# A nanobody against a DUF5405 domain

The target is a DUF5405 domain-containing protein. The nanobody sits against a largely helical surface where aliphatic side chains lie among charged and polar ones.

Target sequence: MEMYIGEKYKLTSDPMNVIINEKYEKKNKEGKVLGHGYKVVGYYSTVTKALIALLHKDLRESEAKSVEELLESIDTAVIKILNREGEL

Starting nanobody: QVQLVESGGGLVQAGGSLRLSCTASGYPVSKMIMAWYRQAPGKERELVAAILRTGGAEYADSVKGRFTISRDNTKNTVSLQMDSLKPEDTAVYYCNAAYLDPERDTLAAFWGQGTQVTVSS

This is the structural model for those sequences.
């Protein structure tokens, strides 16, 4: 399973977990952006729990505009769950 | 507990129009993702249209340009205007409401009983 949540996160899975992955920029020693990667930032038993965790994390760290964009992305993921796309 | 009451289904000729309505009680429609799904006999339920909490709308490709979802926060109602109807649109249409509930760590989802739409050729 792979589900993108906005530009910053993606959800993946293994047999036991739903995994939140956070995008980071790859940089050289001079700070030049060479590309991007993903790092694991949490493990959850369900997609619902992972989405709730993203909501709490971003509300603590984000400006109002980026919160609204994250909320839209989370709402889109909820629709996919209810439409059985990306079902776990 | 959220309850959803649907109306507006019926029989219509191809090329015609219908307007479905869904009135919610127990929680504001502005705080939920509201959607219309449909299910034809022998087929899986499919998303038709959704309106996000921000007011953004999403549509299935098969209905884009013909269907319009809208929300009236004052009446606590979501509507689906269906124009240029085709026989392939024949299905039971279900209103759906959903939100994430952090206090219970769950996805809350509620469904109406469904309203039949039949489009004759």
């Amino acid at each position: 399973m792979e589900m993108y949540i906005g530009e910053k996160y993606k959800l993946t899975s293994d047999p036991m977990n739903v995994i939140i992955n956070e995008k980071y920029e790859k940089k050289n020693k001079e700070g030049k952006v060479l590309g991007h990667g993903y790092k694991v930032v949490g493990y959850y038993s369900t997609v619902t729990k992972a989405l709730i965790a993203l909501l709490h994390k971003d509300l603590r760290e984000s400006e109002a505009k980026s919160v609204e964009e994250l909320l839209e992305s989370i709402d889109t993921a909820v629709i996919k769950i209810l439409n059985r796309e990306g079902e776990l | 507990q959220v309850q959803l009451v649907e109306s507006g289904g019926g029989l219509v000729q191809a090329g015609g129009s219908l307007r479905l309505s869904c009135t919610a009680s127990g929680y504001p429609v502005s705080k939920m993702i509201m959607a219309w799904y449909r299910q034809a006999p022998g087929k899986e339920r499919e998303l038709v249209a959704a309106i996000l909490r921000t007011g953004g709308a999403e549509y299935a490709d098969s209905v884009k340009g013909r269907f319009t979802i809208s929300r009236d926060n004052t009446k606590n109602t979501v509507s689906l205007q269906m124009d240029s109807l085709k026989p392939e649109d024949t299905a039971v249409y279900y209103c759906n409401a959903a939100y994430l509930d952090p206090e219970r760590d769950t996805l809350a989802a509620f469904w109406g009983q469904g309203t039949q739409v039949t489009v004759s050729s």

Numbering runs sequentially along each chain, not by an antibody scheme. The structures and binding effects, however plausible, are computed rather than measured.

At the start, CDR1 and CDR2 cover the target from Glu72 to Ile79, the framework meets Leu82 and Asn83, and CDR3 reaches across to Lys49, Leu51 and Ile52. Each mutant is built on the current lead and compared with it.

## CDR3 and CDR2

Thr106→Met, in CDR3, is expected to make little difference and is not kept. Either side chain only grazes target Thr48 and Ile52.

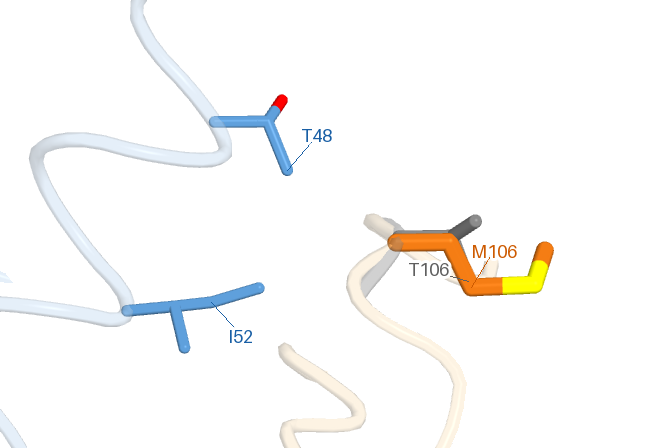
Thr106→Met beside Thr48 and Ile52, with the old side chain gray, the new one orange and target residues blue. Dashes in these pictures mark polar contacts in a single prediction; the description keeps to bonds found in a majority of the models.

Combining Leu52→Tyr, Arg53→Leu and Thr54→Asn in CDR2 with Leu100→Trp in CDR3 is expected to hurt. The mutant cannot be placed reliably. It gives up the arginine that pairs with target Asp75 and may crowd target Leu51, Ile52 and Val78, but these effects cannot be separated.

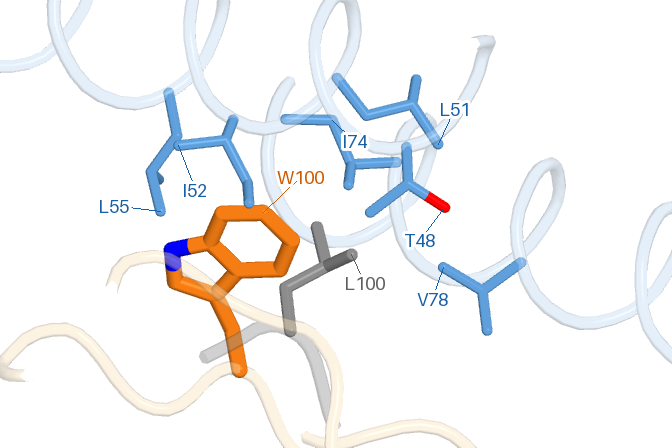
Leu100→Trp laid onto the earlier pose, with target Thr48, Leu51, Ile52, Leu55, Ile74 and Val78.

Asp105→Trp, in CDR3, is expected to help, and this mutant becomes the current lead. Aspartate rests only against target Lys49, whereas the indole also covers Ile52, Ala53 and His56. The backbone of binder Pro102 gains a hydrogen bond to His56 too. Burying more of this helix probably explains the benefit.

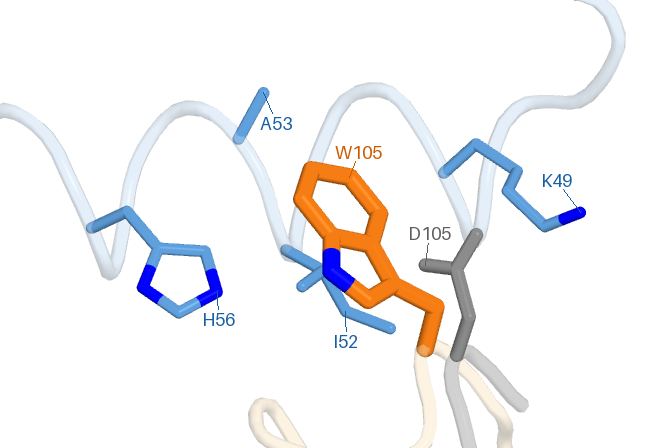
Asp105→Trp with target Lys49, Ile52, Ala53 and His56.

## Along the target's C-terminal helix

Ala109→Val, in CDR3, is predicted to be neutral, so the lead stands. Valine turns a glancing touch on target Leu82 into real packing, but binder Leu47 loses target Ile79, perhaps cancelling the gain.

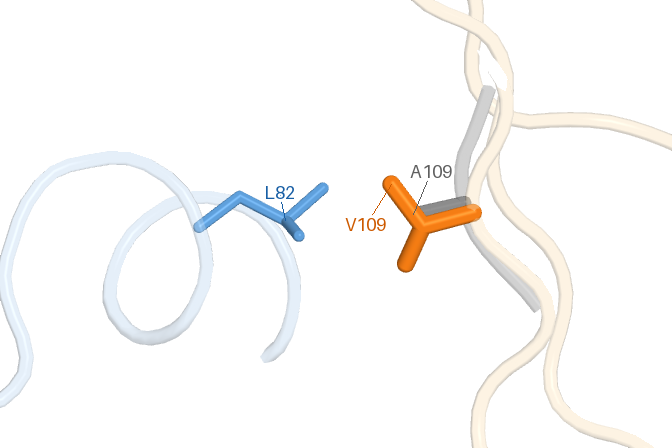
Ala109→Val beside target Leu82.

In CDR1, Ile33→Val is expected neither to help nor to hurt, and isoleucine stays. The shorter side chain keeps target Asp75 and Ile79 but lets go of Val78, while binder Leu100 picks up target Leu51. The extra carbon seems dispensable.

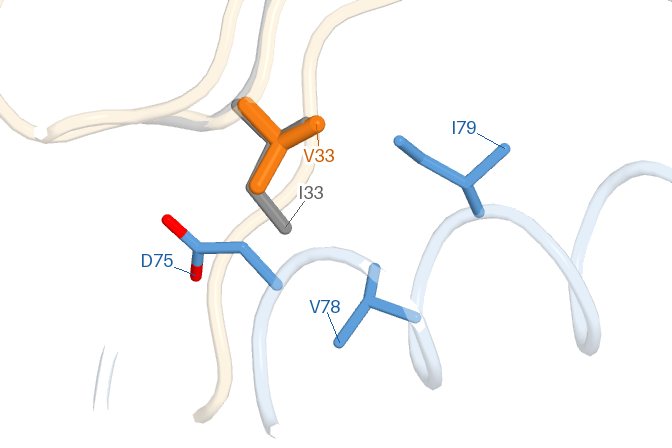
Ile33→Val with target Asp75, Val78 and Ile79.

## The CDR3 loop

Pro102→Met is expected to help and is carried forward. The backbone hydrogen bond to target His56 survives, and the new side chain lies against Ile52, Leu55, His56 and Leu59. Long, flexible and nonpolar, methionine appears to suit a greasy patch that proline left unused.

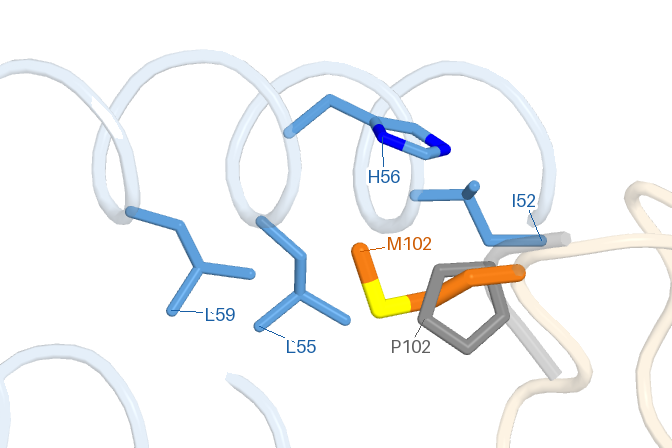
Pro102→Met with target Ile52, Leu55, His56 and Leu59.

Leu107→Gly is also expected to help, and joins the lead. Leucine packs against target Val78 and Leu82, while glycine merely brushes Thr48 and Leu88; binder Leu100 loses target Leu55 as well. The contacts do not explain the gain, though glycine might relieve strain in the loop.

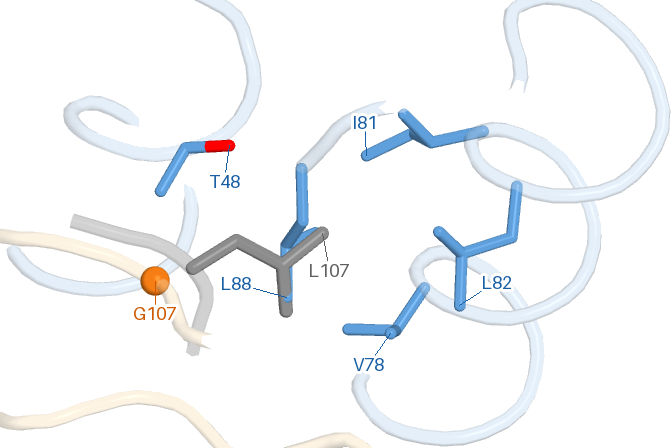
Leu107→Gly with target Thr48, Val78, Ile81, Leu82 and Leu88.

## The loops around target Asp75

Ile33→Arg, Arg53→Tyr, Glu58→Ile and Met102→His, spanning all three CDRs, are together expected to hurt badly. No dependable pose emerges. The set puts a charge beside target Val78 and Ile79, removes the side chains that bond to Asp75 and Thr76, and replaces the methionine lying on Leu55 and Leu59. Any of these could matter.

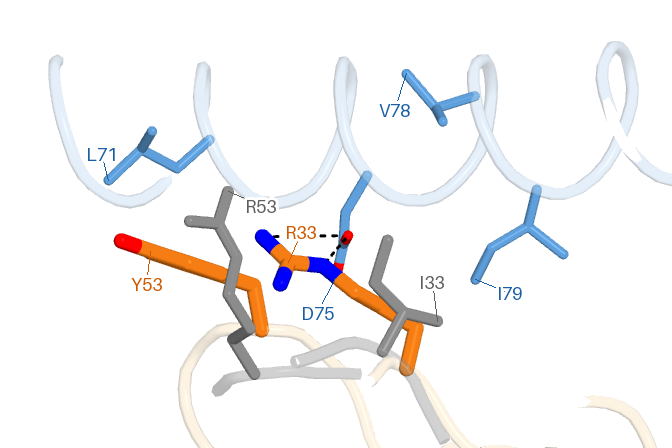
Ile33→Arg and Arg53→Tyr with target Leu71, Asp75, Val78 and Ile79.

A mutant with Ile33→Val, Leu52→Tyr, Met102→Pro and Trp105→Leu is expected to hurt binding greatly, and its placement is uncertain. Valine was tolerated alone, so suspicion falls on the bulkier tyrosine near target Asp75 and on losing the methionine and tryptophan around target His56.

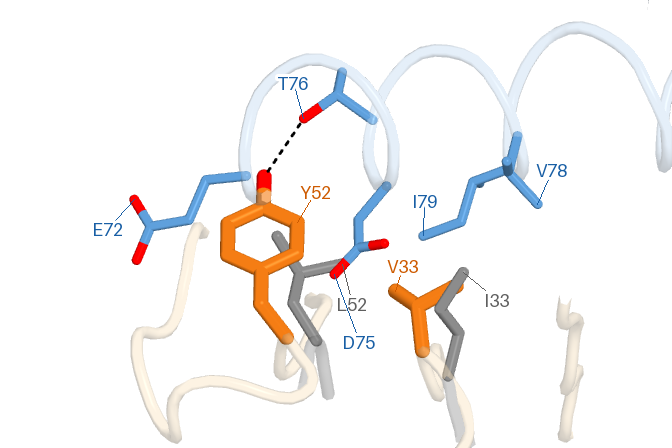
Leu52→Tyr and Ile33→Val with target Glu72, Asp75, Thr76, Val78 and Ile79.

Together, Arg53→Ala, Thr54→Val, Tyr99→Lys and Leu100→Met are expected to hurt severely. Without a trustworthy pose, the reasons are guesses. Alanine and valine cannot make the former polar side-chain contacts with target Asp75 and Glu72, and the CDR3 pair may disturb packing against target Ile52 and Val78.

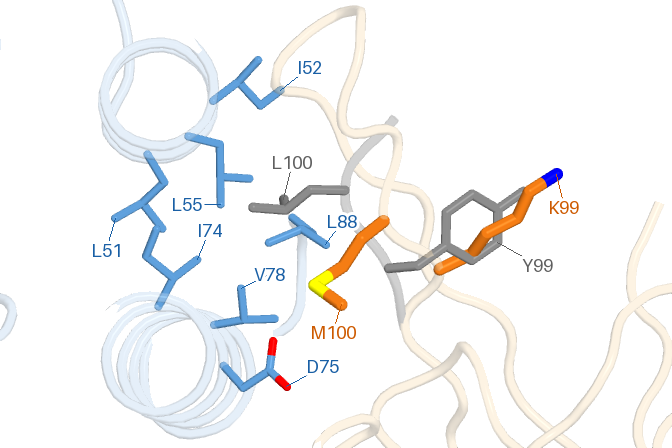
Leu100→Met and Tyr99→Lys laid onto the earlier pose, with target Leu51, Ile52, Leu55, Ile74, Asp75, Val78 and Leu88.

The combination of Leu52→Gly, Arg53→Thr, Glu58→Asn and Ala109→Val is expected to help, and all four enter the lead. Binder Thr53 replaces the salt bridge to target Asp75 with a side-chain hydrogen bond and packing, while keeping the backbone bond. Binder Thr54 trades its hydrogen bond to target Glu72 for a backbone bond to Asp75 and contact with Leu71. Binder Gly52 hardly meets Asp75, but may give the loop room to settle around it.

Meanwhile, binder position 58 loses its bond to target Thr76, binder Leu47 shifts its packing from Ile79 to Asn83, and binder Val109 reaches Leu88 as well as Leu82. No single mutation can take the credit.

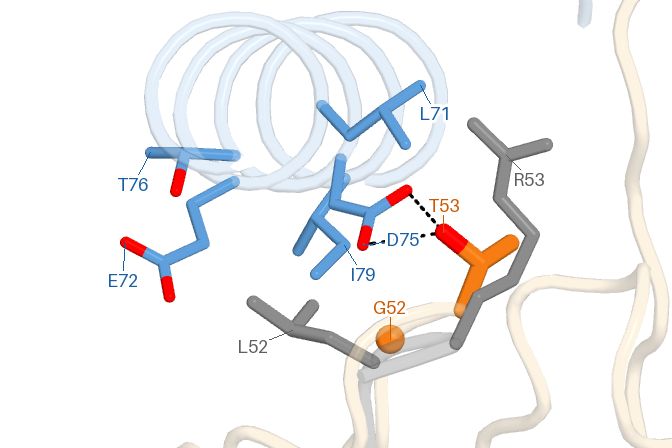
Arg53→Thr and Leu52→Gly with target Leu71, Glu72, Asp75, Thr76 and Ile79.

## The N-terminal half of CDR3

Asn96→Gly is expected to hurt a great deal. The asparagine only skims target Leu82, yet without it no convincing complex is modelled. Direct contact cannot account for this; the side chain may support the base of the loop.

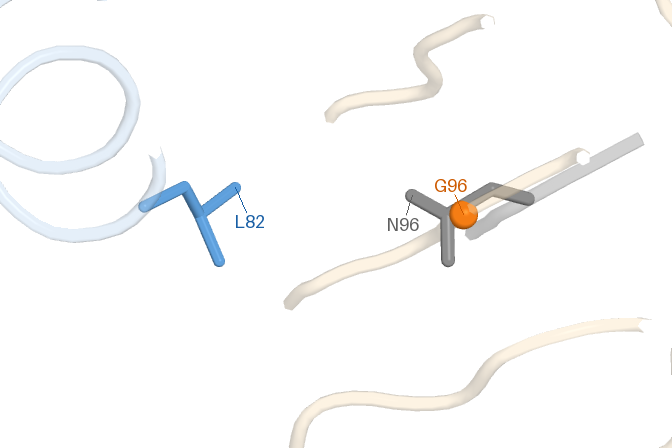
Asn96→Gly near target Leu82.

Tyr99→Arg, too, is expected to hurt badly. Tyrosine has just a marginal contact with target Leu88, and the mutant has no reliable pose, so the cause is unclear. The ring may help shape CDR3, or the added charge may be unwelcome.

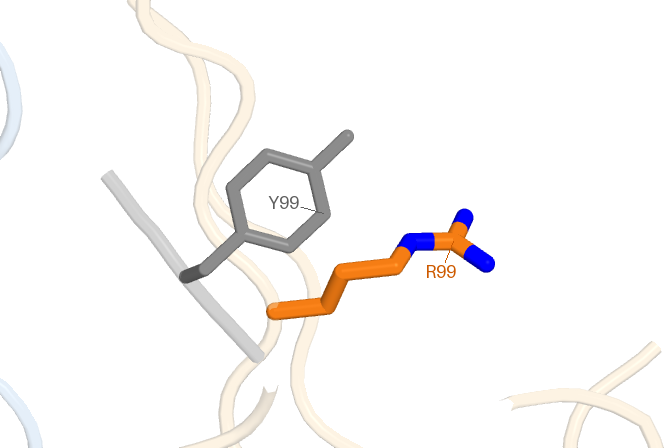
Tyr99→Arg, with no target residue close enough to be drawn.

Making Tyr99→Ala, Leu100→Ile, Asp101→Tyr and Met102→Tyr at once is expected to hurt sharply. The mutant cannot be docked with confidence. In the lead, binder Tyr99 and Asp101 scarcely reach the target, but Leu100 and Met102 cover much of its hydrophobic surface. Both loop shape and packing could suffer.

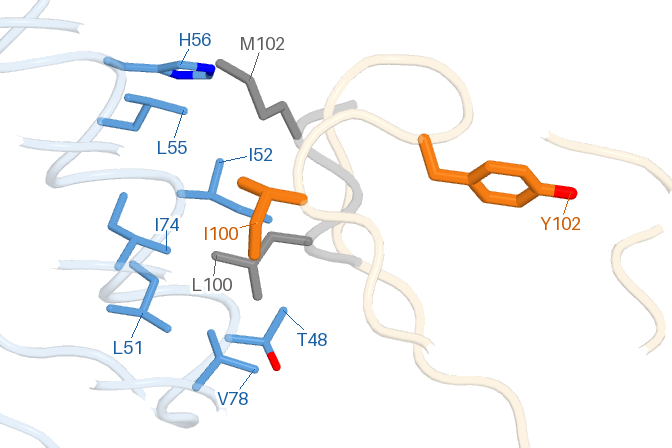
Leu100→Ile and Met102→Tyr with target Thr48, Leu51, Ile52, Leu55, His56, Ile74 and Val78.

On its own, Asn96→Ile is expected to hurt greatly. Contact with target Leu82 stays marginal, and the changes appear elsewhere. Binder Met102 exchanges target Leu59 for Ile52, binder Trp105 loses a backbone hydrogen bond to Lys49, and framework Tyr37 gains a bond to the Leu82 backbone. Since glycine also fares poorly, asparagine's polar amide may help hold CDR3 in position.

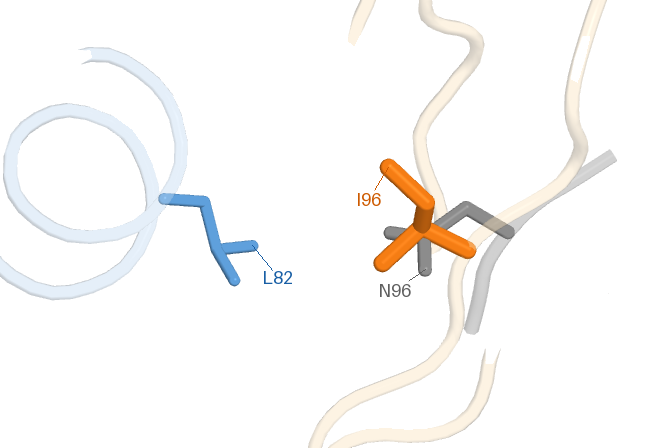
Asn96→Ile near target Leu82.

## The CDR2 edge

Little change is expected from Thr54→Leu, and the lead keeps threonine. Leucine retains target Glu72 and reaches Glu68, but gives up Leu71 and the backbone bond to Asp75, apparently an even trade.

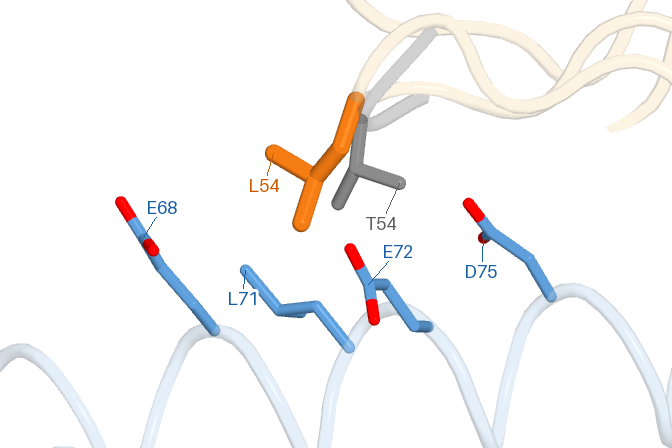
Thr54→Leu with target Glu68, Leu71, Glu72 and Asp75.

## The nonpolar contacts of CDR3

Leu100→Tyr is expected to hurt severely. Leucine nestles among target Leu51, Ile52, Leu55 and Val78, whereas the mutant finds no dependable pose. A long, rigid ring tipped with a hydroxyl probably fits this aliphatic pocket poorly.

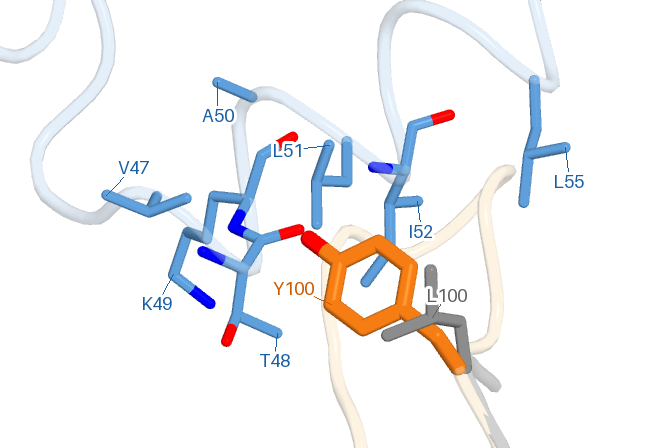
Leu100→Tyr laid onto the earlier pose, with target Val47, Thr48, Lys49, Ala50, Leu51, Ile52 and Leu55.

At the same position, Leu100→Asn is expected to hurt badly, again leaving the placement uncertain. Asparagine is branched much like leucine, so excess bulk is unlikely to be the trouble. More probably, burying an amide among those nonpolar target residues is costly.

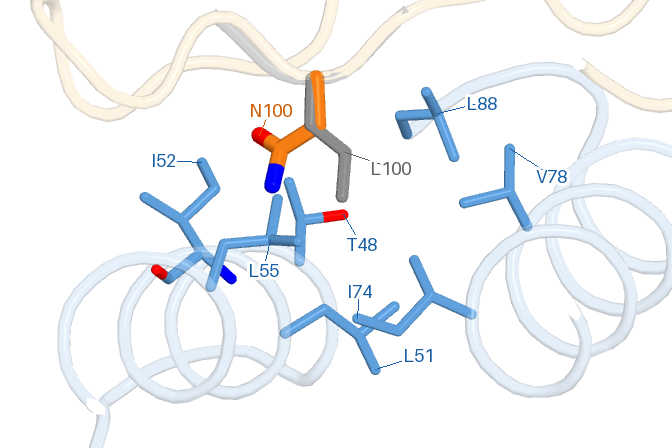
Leu100→Asn laid onto the earlier pose, with target Thr48, Leu51, Ile52, Leu55, Ile74, Val78 and Leu88.

Val109→Asp is expected to hurt a great deal. Valine lies against target Leu82 and Leu88, and no credible pose is found with aspartate. Alanine was tolerated in earlier leads, which points to the carboxylate rather than simply the loss of valine's packing.

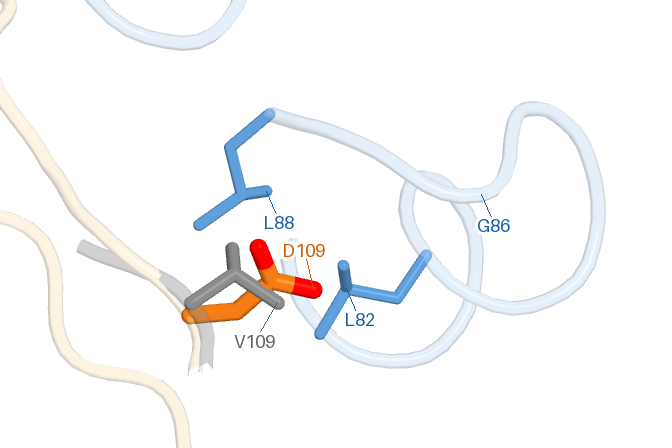
Val109→Asp laid onto the earlier pose, with target Leu82, Gly86 and Leu88.

## The whole interface

The best design carries Leu52→Gly, Arg53→Thr, Glu58→Asn, Pro102→Met, Asp105→Trp, Leu107→Gly and Ala109→Val. It is predicted to bind far better than the start, with moderate confidence in the modelled interface.

Final nanobody: QVQLVESGGGLVQAGGSLRLSCTASGYPVSKMIMAWYRQAPGKERELVAAIGTTGGANYADSVKGRFTISRDNTKNTVSLQMDSLKPEDTAVYYCNAAYLDMERWTGAVFWGQGTQVTVSS

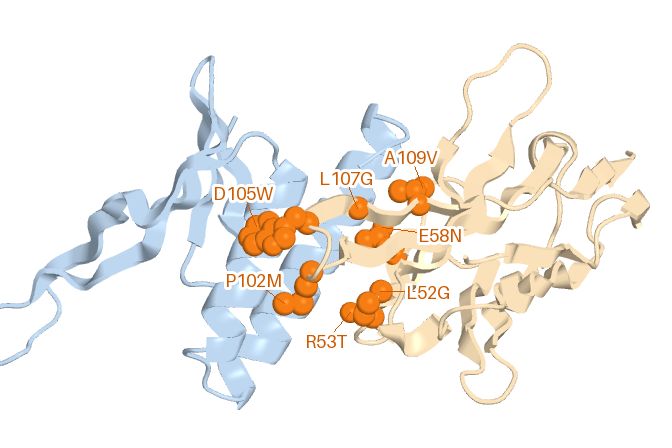
The final complex, with the target pale blue, the binder pale orange and side chains that differ from the start as orange spheres.

The predictions favor a binder whose CDR3 covers the target's hydrophobic surface: leucine at 100 between the helices, methionine at 102 along target Leu55 and Leu59, tryptophan at 105 over Ile52, Ala53 and His56, and a small nonpolar residue at 109 against Leu82. They also favor glycine over leucine at 107, for reasons the contacts leave open. Outside CDR3, isoleucine or valine serves at binder position 33, and the preferred CDR2, tested only as a combination, offers target Asp75 backbone and threonine hydrogen bonds without needing a salt bridge.

They argue against tyrosine or asparagine at binder position 100, a negative charge at 109, and the replacements tried for Asn96 and Tyr99, which appear to matter even though they hardly meet the target.